The surface covered by the binder is a patch of helices, loops and a short stretch of strand on a putative transcriptional regulator from Idiomarinaceae. It mixes exposed hydrophobic side chains with glutamines and charged residues. The binder is a nanobody, which meets it with its three complementarity-determining regions (CDRs) and part of its framework.

Target sequence: MQNAISICKAFGDETRMQIMLMLFSAEELCVCELTAALDLSQPKISRHINILRGANLVESERRGQWMFYRIASSAPAWVDALLQSEQTQFGPALMRANERLSGMASRPSCC

Starting nanobody sequence: EVQLVESGGGLVQAGGSLRLSCVASGIDIRNNAMAWYRQPPGNERDWVATIRRERKVYADSVKGRFTVSRDNAKNTLYLQMNSLEPEDTATYYCWDAFYRIWGQGTLVTVSS

Predicted complex (target, then binder):
């Protein structure tokens, strides 16, 4: 109950919903992967990630010089159910995002 | 070649159990969200269960009776189905959320 409103506010943006769906499907991604997948600037992706972290939906882990993001382990189970439900509705956008990820020339070196 | 192959379906009496397997090849499923869906005869494909990391979520109709799990060393997803009822009759499909690919399905028929 206490986090439902802030969680819903954080999902109230197309870009943030897409970030969450990508982290759901791929488990974890670094910022360069998210920028490539969504075809957005790194400052824009970072701003949205900070909003998601502030809502306790995303957590980060540094590995060497890279920062990796994943859905927070503290996120409620209904968030997973929501993201599973949204997979079909965002299907075309997620397919395009995954195509961009697969085409990244520097993906192994970034992550 | 990327592929998901389900197995373990068959004919079972109501109240019985089955364990479905989904073997992945050409991809590593360790980091991906994986799901089971089912398609009853003449109906659309319905979501059954999802596993992501250690978190498992279930459709209300199967909660308490079905368990999803995976063995990362074998690159295999499982669905343990207990207390089966005729309404569980369907073709069961394995799905990978990242690659957005389906298996061919395995038929489960529950008779009374």
């Amino acid at each position: 109950m206490q986090n439902a409103i802030s969680i819903c506010k954080a999902f109230g943006d197309e870009t943030r919903m897409q970030i969450m769906l990508m982290l759901f499907s791929a488990e974890e991604l670094c910022v360069c992967e998210l920028t490539a997948a969504l075809d957005l600037s790194q400052p824009k992706i970072s701003r949205h990630i900070n909003i998601l972290r502030g809502a306790n939906l995303v957590e980060s882990e540094r590995r060497g010089q890279w920062m990796f993001y994943r859905i927070a382990s503290s996120a409620p189970a209904w968030v997973d159910a929501l993201l599973q439900s949204e997979q079909t509705q965002f299907g075309p956008a997620l397919m395009r995002a995954n195509e961009r990820l697969s085409g990244m020339a520097s993906r192994p070196s970034c992550c | 070649e990327v592929q998901l192959v389900e197995s373990g379906g068959g004919l079972v009496q109501a109240g019985g159990s089955l364990r479905l397997s989904c073997v992945a090849s050409g991809i590593d499923i360790r980091n991906n969200a994986m799901a089971w869906y089912r398609q009853p005869p003449g109906n659309e494909r319905d979501w059954v269960a999802t596993i992501r990391r250690e978190r498992k979520v279930y459709a209300d109709s199967v909660k308490g009776r079905f368990t999803v799990s995976r063995d990362n060393a074998k690159n295999t997803l499982y669905l343990q189905m207990n207390s089966l009822e005729p309404e569980d009759t369907a073709t069961y499909y394995c799905w990978d959320a990242f690659y957005r690919i389906w298996g061919q399905g395995t038929l489960v028929t529950v008779s009374s």

Residues are numbered sequentially along each chain, not by an antibody scheme. Each round mutates the incumbent, the best design so far, and is judged against it. All structures and effects on binding are computational predictions, which only experiment could confirm.

## Round 1: Ile29Asp

Ile29Asp places a carboxylate at a CDR1 position with no stable target contact. The mutation is predicted to be beneficial, and the variant becomes the incumbent. Asp29 makes no stable contact either. Elsewhere, binder Thr50 settles against target Gln84, binder Arg30 approaches target Arg107, and binder Phe98 stops packing against target Asn98. These shifts do not clearly explain the gain.

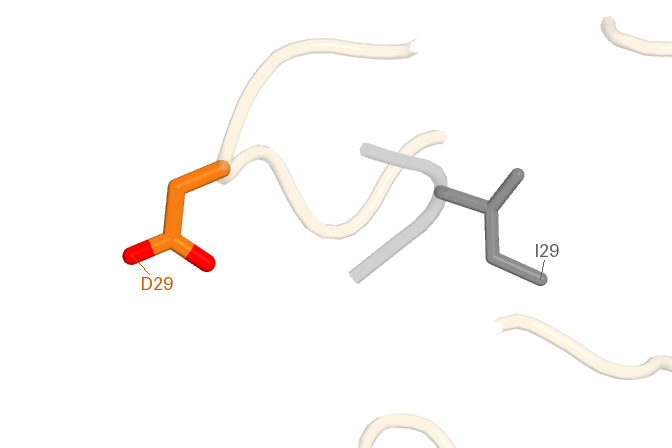
Ile29Asp, with the old binder overlaid on the new pose, the old side chain gray and the new orange; target residues, blue in other close-ups, are too distant to appear. In every panel, a dashed line is a polar contact in that particular model; some don't hold up in repeat predictions, and the text doesn't count them.

## Round 2: Asp28Ser

Asp28Ser removes the neighbouring CDR1 charge, which also lacks a lasting partner on the target. The change is predicted to be neutral, so the incumbent stays. Ser28 is equally unengaged, suggesting that this side chain matters little to the interface.

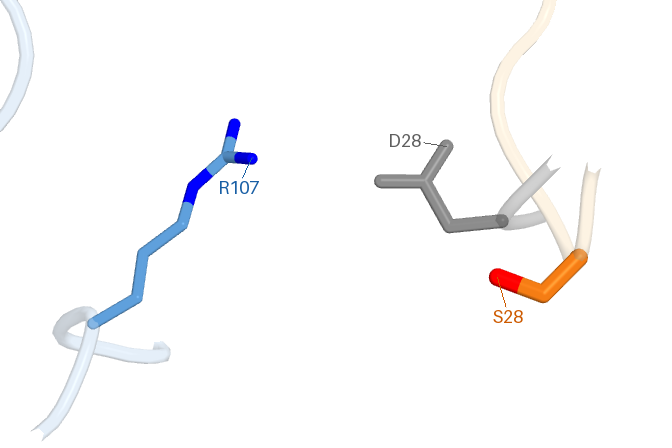
Asp28Ser, shown with target Arg107.

## Round 3: Arg30Glu and Ala97Ser

Arg30Glu reverses a CDR1 charge that hydrogen-bonds to the backbone of target Glu28 and lies near Arg107. Ala97Ser adds a hydroxyl where CDR3 rests on target Ser25. The pair is predicted to be strongly damaging and is discarded. Glu30 has no stable contact, while Ser97 keeps Ser25 and bonds to target Gln87. Either the lost arginine or the cost of burying a hydroxyl could be responsible.

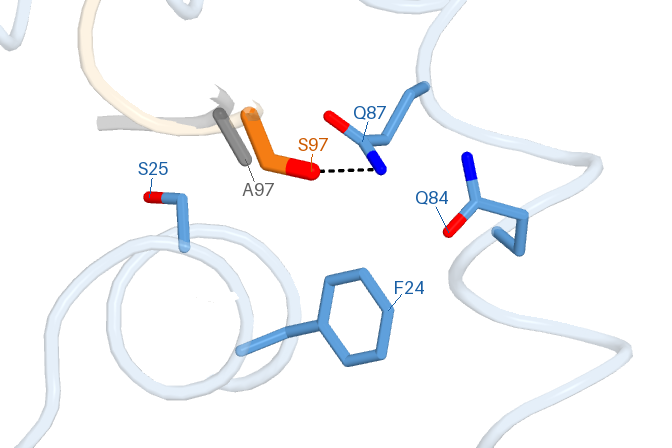
Ala97Ser among target Phe24, Ser25, Gln84 and Gln87.

## Round 4: Arg52Leu

Arg52Leu replaces a CDR2 residue that lies against target Phe24 and Ile71 and forms a salt bridge with Asp80. By the model, the variant is far less likely to bind, and it is dropped. Leu52 touches target Phe24 and Glu27 but neither Ile71 nor Asp80. Arginine probably suits this site because it combines a long aliphatic stem with a charged tip.

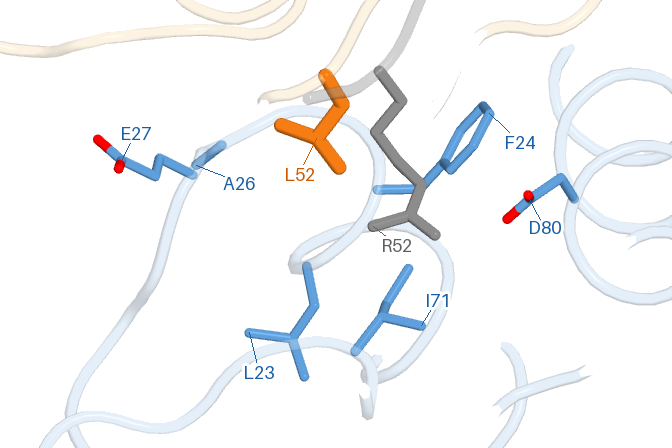
Arg52Leu with target Phe24, Glu27, Ile71 and Asp80.

## Round 5: Ala33Tyr and Ala97Ile

Ala33Tyr enlarges a CDR1 residue that touches target Phe24 and pairs with Ser25 through the backbone. Ala97Ile enlarges the CDR3 residue beside the same serine. Together they are predicted to destabilize the complex severely, and the incumbent stands. The nanobody can no longer be placed reliably, so new contacts cannot be assigned. Crowding by either side chain is plausible.

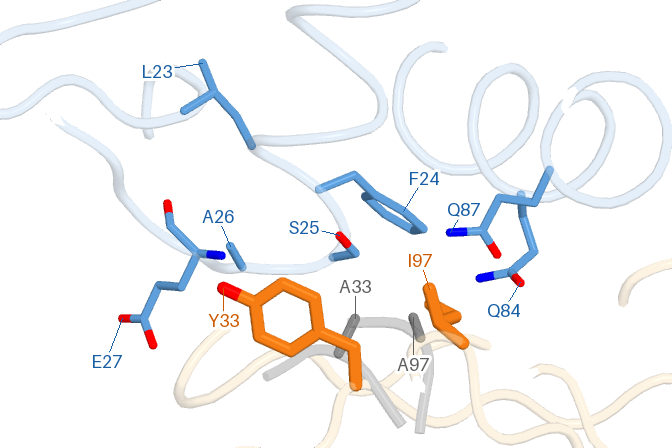
Ala33Tyr and Ala97Ile with target Leu23 to Glu27, Gln84 and Gln87.

## Round 6: Ala97Ile

Ala97Ile is now made alone, replacing the methyl group that meets target Ser25. It is predicted to be advantageous and is carried forward. Ile97 retains Ser25 and reaches target Phe24, probably burying more hydrophobic surface, while framework Tyr37 gains a hydrogen bond to target Gln87. This implicates Ala33Tyr in the previous loss, whether alone or through crowding with Ile97.

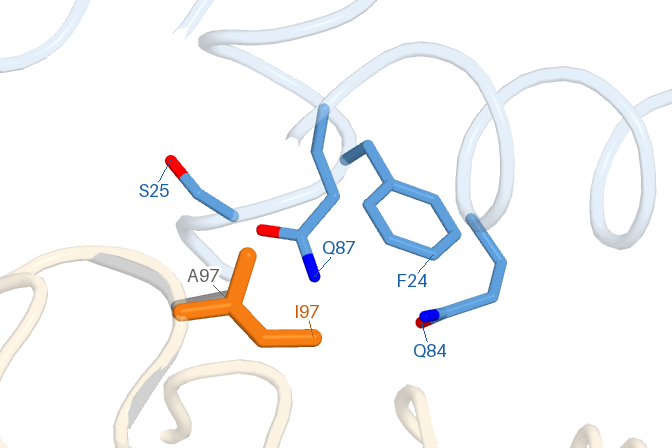
Ala97Ile beside target Phe24, Ser25, Gln84 and Gln87.

## Round 7: Arg53Asn and Arg55Pro

Arg53Asn and Arg55Pro both alter CDR2. Arg53 lies against target Glu27, near Arg70, while Arg55 forms a salt bridge with target Asp80 and bonds to the backbone of Ser73 and Ala75. The combination is predicted to be highly deleterious and is rejected. The pose shifts, and although Asn53 still touches Glu27 and Pro55 touches Asp80, the polar bonds of Arg55 vanish. Their loss, or proline's constraint on the loop, is a likely cause, though this round cannot separate the mutations.

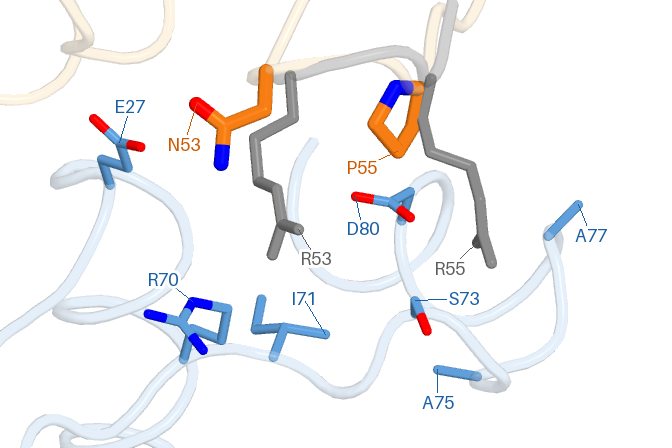
Arg53Asn and Arg55Pro with target Glu27, Arg70, Ser73, Ala75 and Asp80.

## Round 8: Val57Ile and Ile97Leu

Val57Ile lengthens a CDR2 side chain that contacts target Asp80 and Ala81, and Ile97Leu moves the branch point of the residue against target Phe24 and Ser25. The pair is predicted to stabilize the complex, and both enter the incumbent. Ile57 now contacts Asp80 and Gln84, while Leu97 keeps the same partners. A closer steric fit is plausible, but neither mutation can be credited individually.

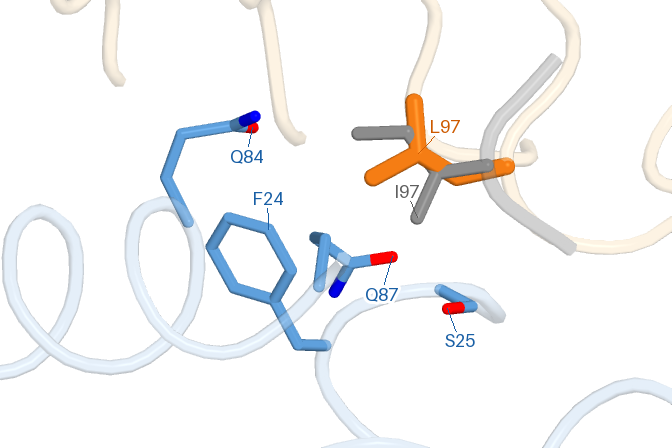
Ile97Leu with target Phe24, Ser25, Gln84 and Gln87.

## Round 9: Asn31Leu and Arg100Leu

Asn31Leu changes a CDR1 residue lying against target Glu27, and Arg100Leu a CDR3 residue lying across target Leu94 and Met95. The result is predicted to be very harmful, and neither is kept. Leu31 only grazes target Ala26 and Glu27, whereas Leu100 preserves both hydrophobic contacts. Leucine may be a poor neighbour for the glutamate, but removing the arginine could also contribute.

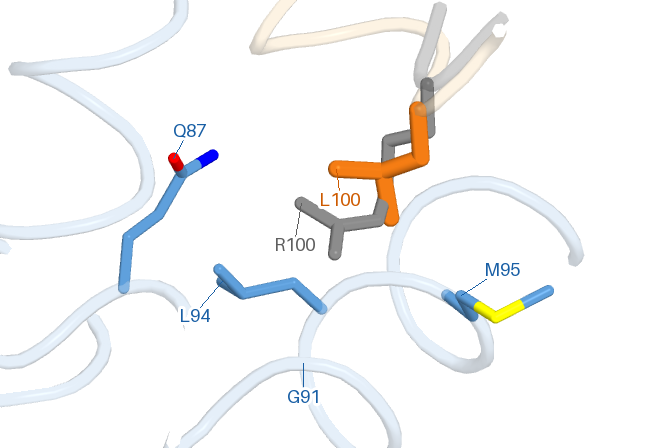
Arg100Leu facing target Gln87, Gly91, Leu94 and Met95.

## Round 10: Arg53Lys

Arg53Lys conserves the charge of a CDR2 residue that touches target Glu27, sits near Arg70 and now bonds to the backbone of Ile71. The mutation is predicted to be tolerated, without displacing the incumbent. Lys53 keeps the same neighbours apart from the bond to Ile71, which therefore seems dispensable.

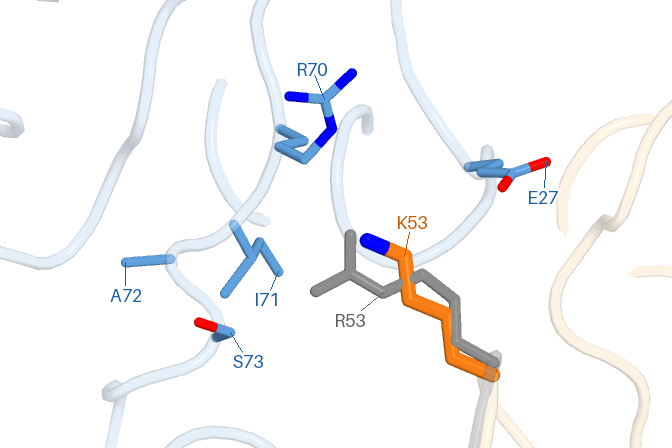
Arg53Lys near target Glu27, Arg70 and Ile71.

## Round 11: Arg53Asn

Arg53Asn, this time alone, removes the charge from the residue beside target Glu27, Arg70 and Ile71. It is predicted to be harmless but no improvement, so Arg53 remains. Asn53 touches only Glu27, and binder Asp28 gains a salt bridge with target Arg107. That bridge, or relief of repulsion from Arg70, may offset what is lost. Although the incumbent has since changed, this points to Arg55Pro as the main liability in round 7.

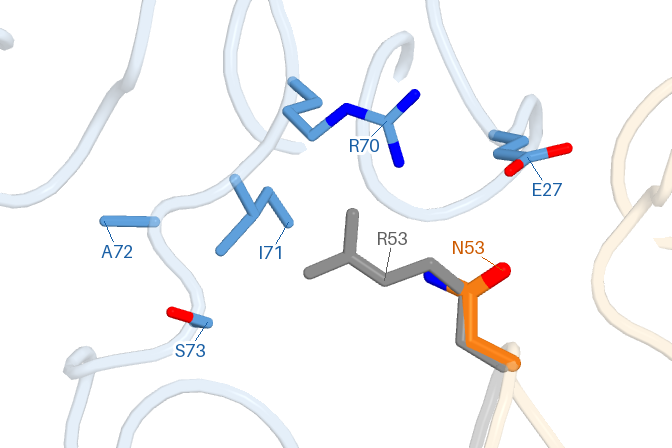
Arg53Asn with target Glu27 and Arg70 to Ser73.

## Round 12: Arg100Pro

Arg100Pro puts a short, cyclic residue where CDR3 covers target Leu94 and Met95. By the model, binding becomes much less likely, and the variant is set aside. Pro100 loses Leu94 and merely brushes target Met95 and Asn98. It probably lacks the reach to cover this helix and may also distort the loop.

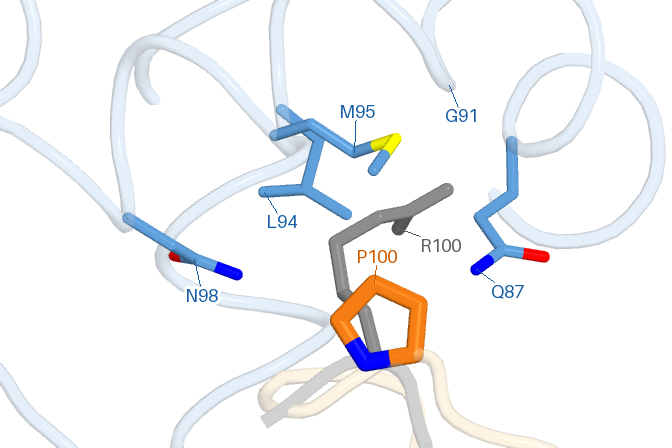
Arg100Pro opposite target Leu94, Met95 and Asn98.

## Round 13: Asn31Tyr and Arg53Ile

Asn31Tyr and Arg53Ile replace residues that both contact target Glu27, the arginine also bonding to Ile71. The pair is predicted to be deleterious and is not retained. Tyr31 meets target Ala26 and bonds to Arg107, while Ile53 lies against Glu27 and bonds to it through its backbone. Binder Ala33, however, loses its backbone pairing with target Ser25, which may outweigh these gains. Either mutation could cause that rearrangement.

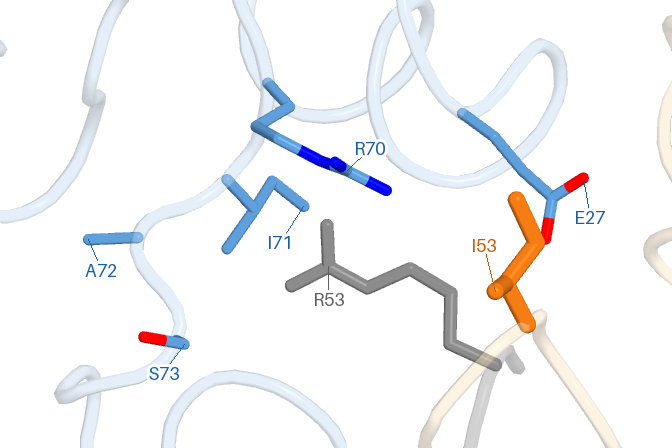
Arg53Ile alongside target Glu27, Arg70 and Ile71.

## Round 14: Phe98His and Arg100Lys

In CDR3, Phe98His alters the ring that meets target Ser25, Ala26 and Leu101, and Arg100Lys the side chain over target Leu94 and Met95. Together they are predicted to be damaging, leaving the incumbent in place. His98 loses Leu101 and bonds to target Arg107, Lys100 keeps its partners, and binder Arg30 loses a salt bridge with target Glu33. A polar ring may suit Leu101 poorly, although the lysine cannot be excluded as a cause.

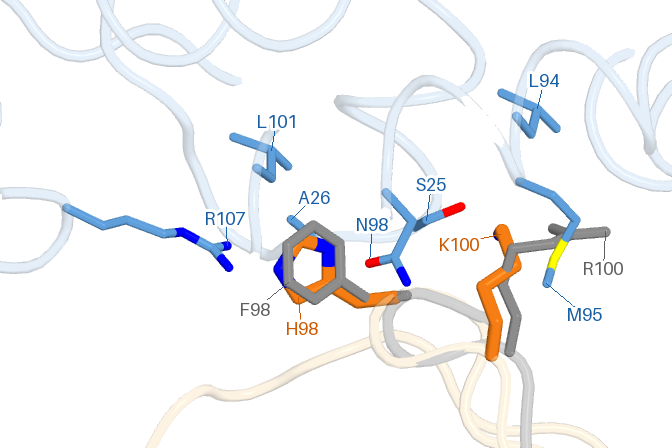
Phe98His and Arg100Lys with target Ser25, Ala26, Leu94, Met95, Leu101 and Arg107.

## Round 15: Thr50Ser and Arg100Thr

Thr50Ser removes a methyl group from a CDR2 residue that touches target Phe24 and bonds to Gln84. Arg100Thr shortens the residue spanning target Leu94 and Met95. These mutations are predicted to destabilize the complex greatly and are discarded. Ser50 keeps its hydrogen bond but loses Phe24, and Thr100 reaches only Met95. Reduced hydrophobic packing at either site could account for the result.

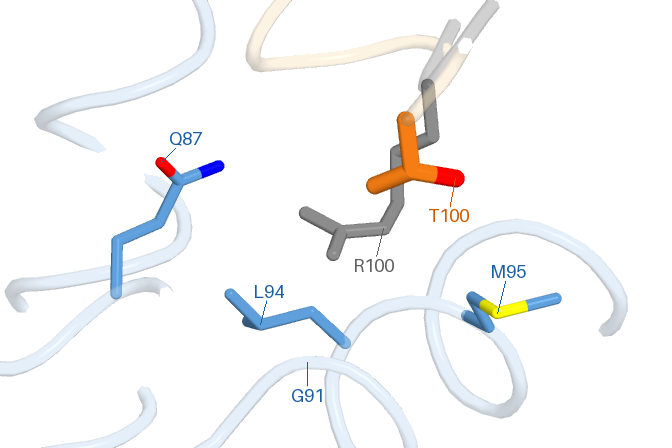
Arg100Thr with target Gln87, Gly91, Leu94 and Met95.

## Round 16: Arg100Leu

Arg100Leu alone exchanges the arginine over target Leu94 and Met95 for a purely hydrophobic residue. It is predicted to be harmful and is not adopted. Leu100 keeps both partners, so local contacts do not explain the loss, though binder Thr50 parts from target Phe24 and binder Arg53 from Ile71. The penalty is smaller than in round 9, suggesting that Asn31Leu adds a cost there.

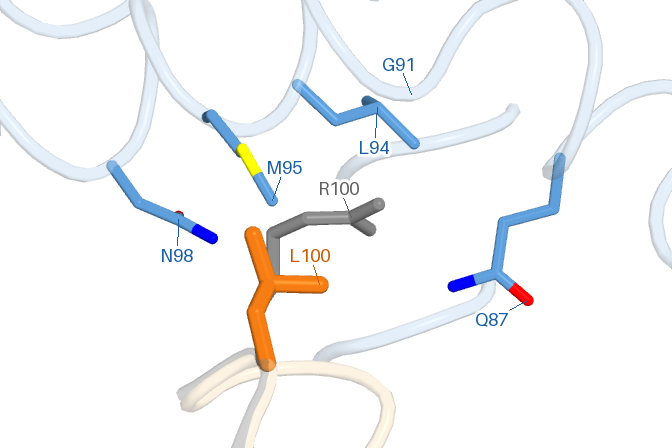
Arg100Leu beside target Gln87, Leu94, Met95 and Asn98.

## The resulting design and its interface

The best design is the incumbent from round 8, which differs from the start by Ile29Asp, Val57Ile and Ala97Leu. By the model, it is far more likely to bind than the starting nanobody, and its interface is predicted with confidence.

Final nanobody sequence: EVQLVESGGGLVQAGGSLRLSCVASGIDDRNNAMAWYRQPPGNERDWVATIRRERKIYADSVKGRFTVSRDNAKNTLYLQMNSLEPEDTATYYCWDLFYRIWGQGTLVTVSS

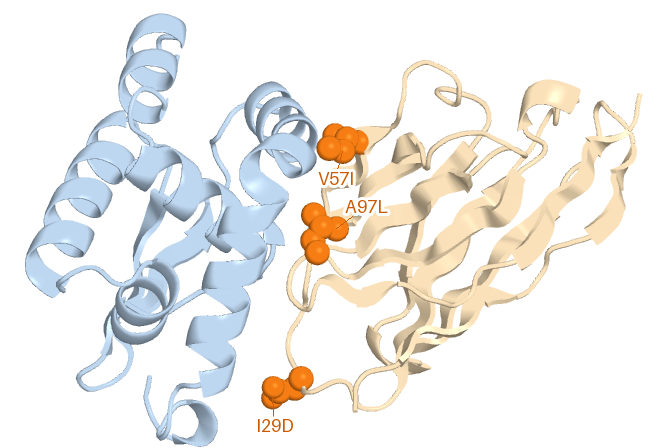
The final complex, with the target pale blue, the binder pale orange and the side chains that differ from the start as orange spheres.

The predictions favor close packing around target Phe24, Ser25 and Ala26. On the binder, this means a branched aliphatic residue at 97, probably phenylalanine at 98 and threonine at 50, and a small residue at 33, whose backbone pairs with Ser25. Binder Tyr37, Trp47, Thr50 and Ile57 surround target Gln84, although the framework residues are untested and Ile57 is assessed only together with Leu97. Asp29 is favored without an evident contact.

They also favor arginine at binder positions 52 and 55, where it pairs with target Asp80, and at 100, where it covers target Leu94 and Met95. Positions 28 and 53 are more permissive, accepting serine and lysine or asparagine, respectively. The changes to avoid are leucine at 52, leucine or proline at 100 and, by inference from paired mutations, tyrosine at 33, proline at 55 and leucine at 31. Added hydrophobic bulk thus appears useful where it extends packing onto Phe24, but costly where it replaces a well-placed arginine or crowds a backbone pairing.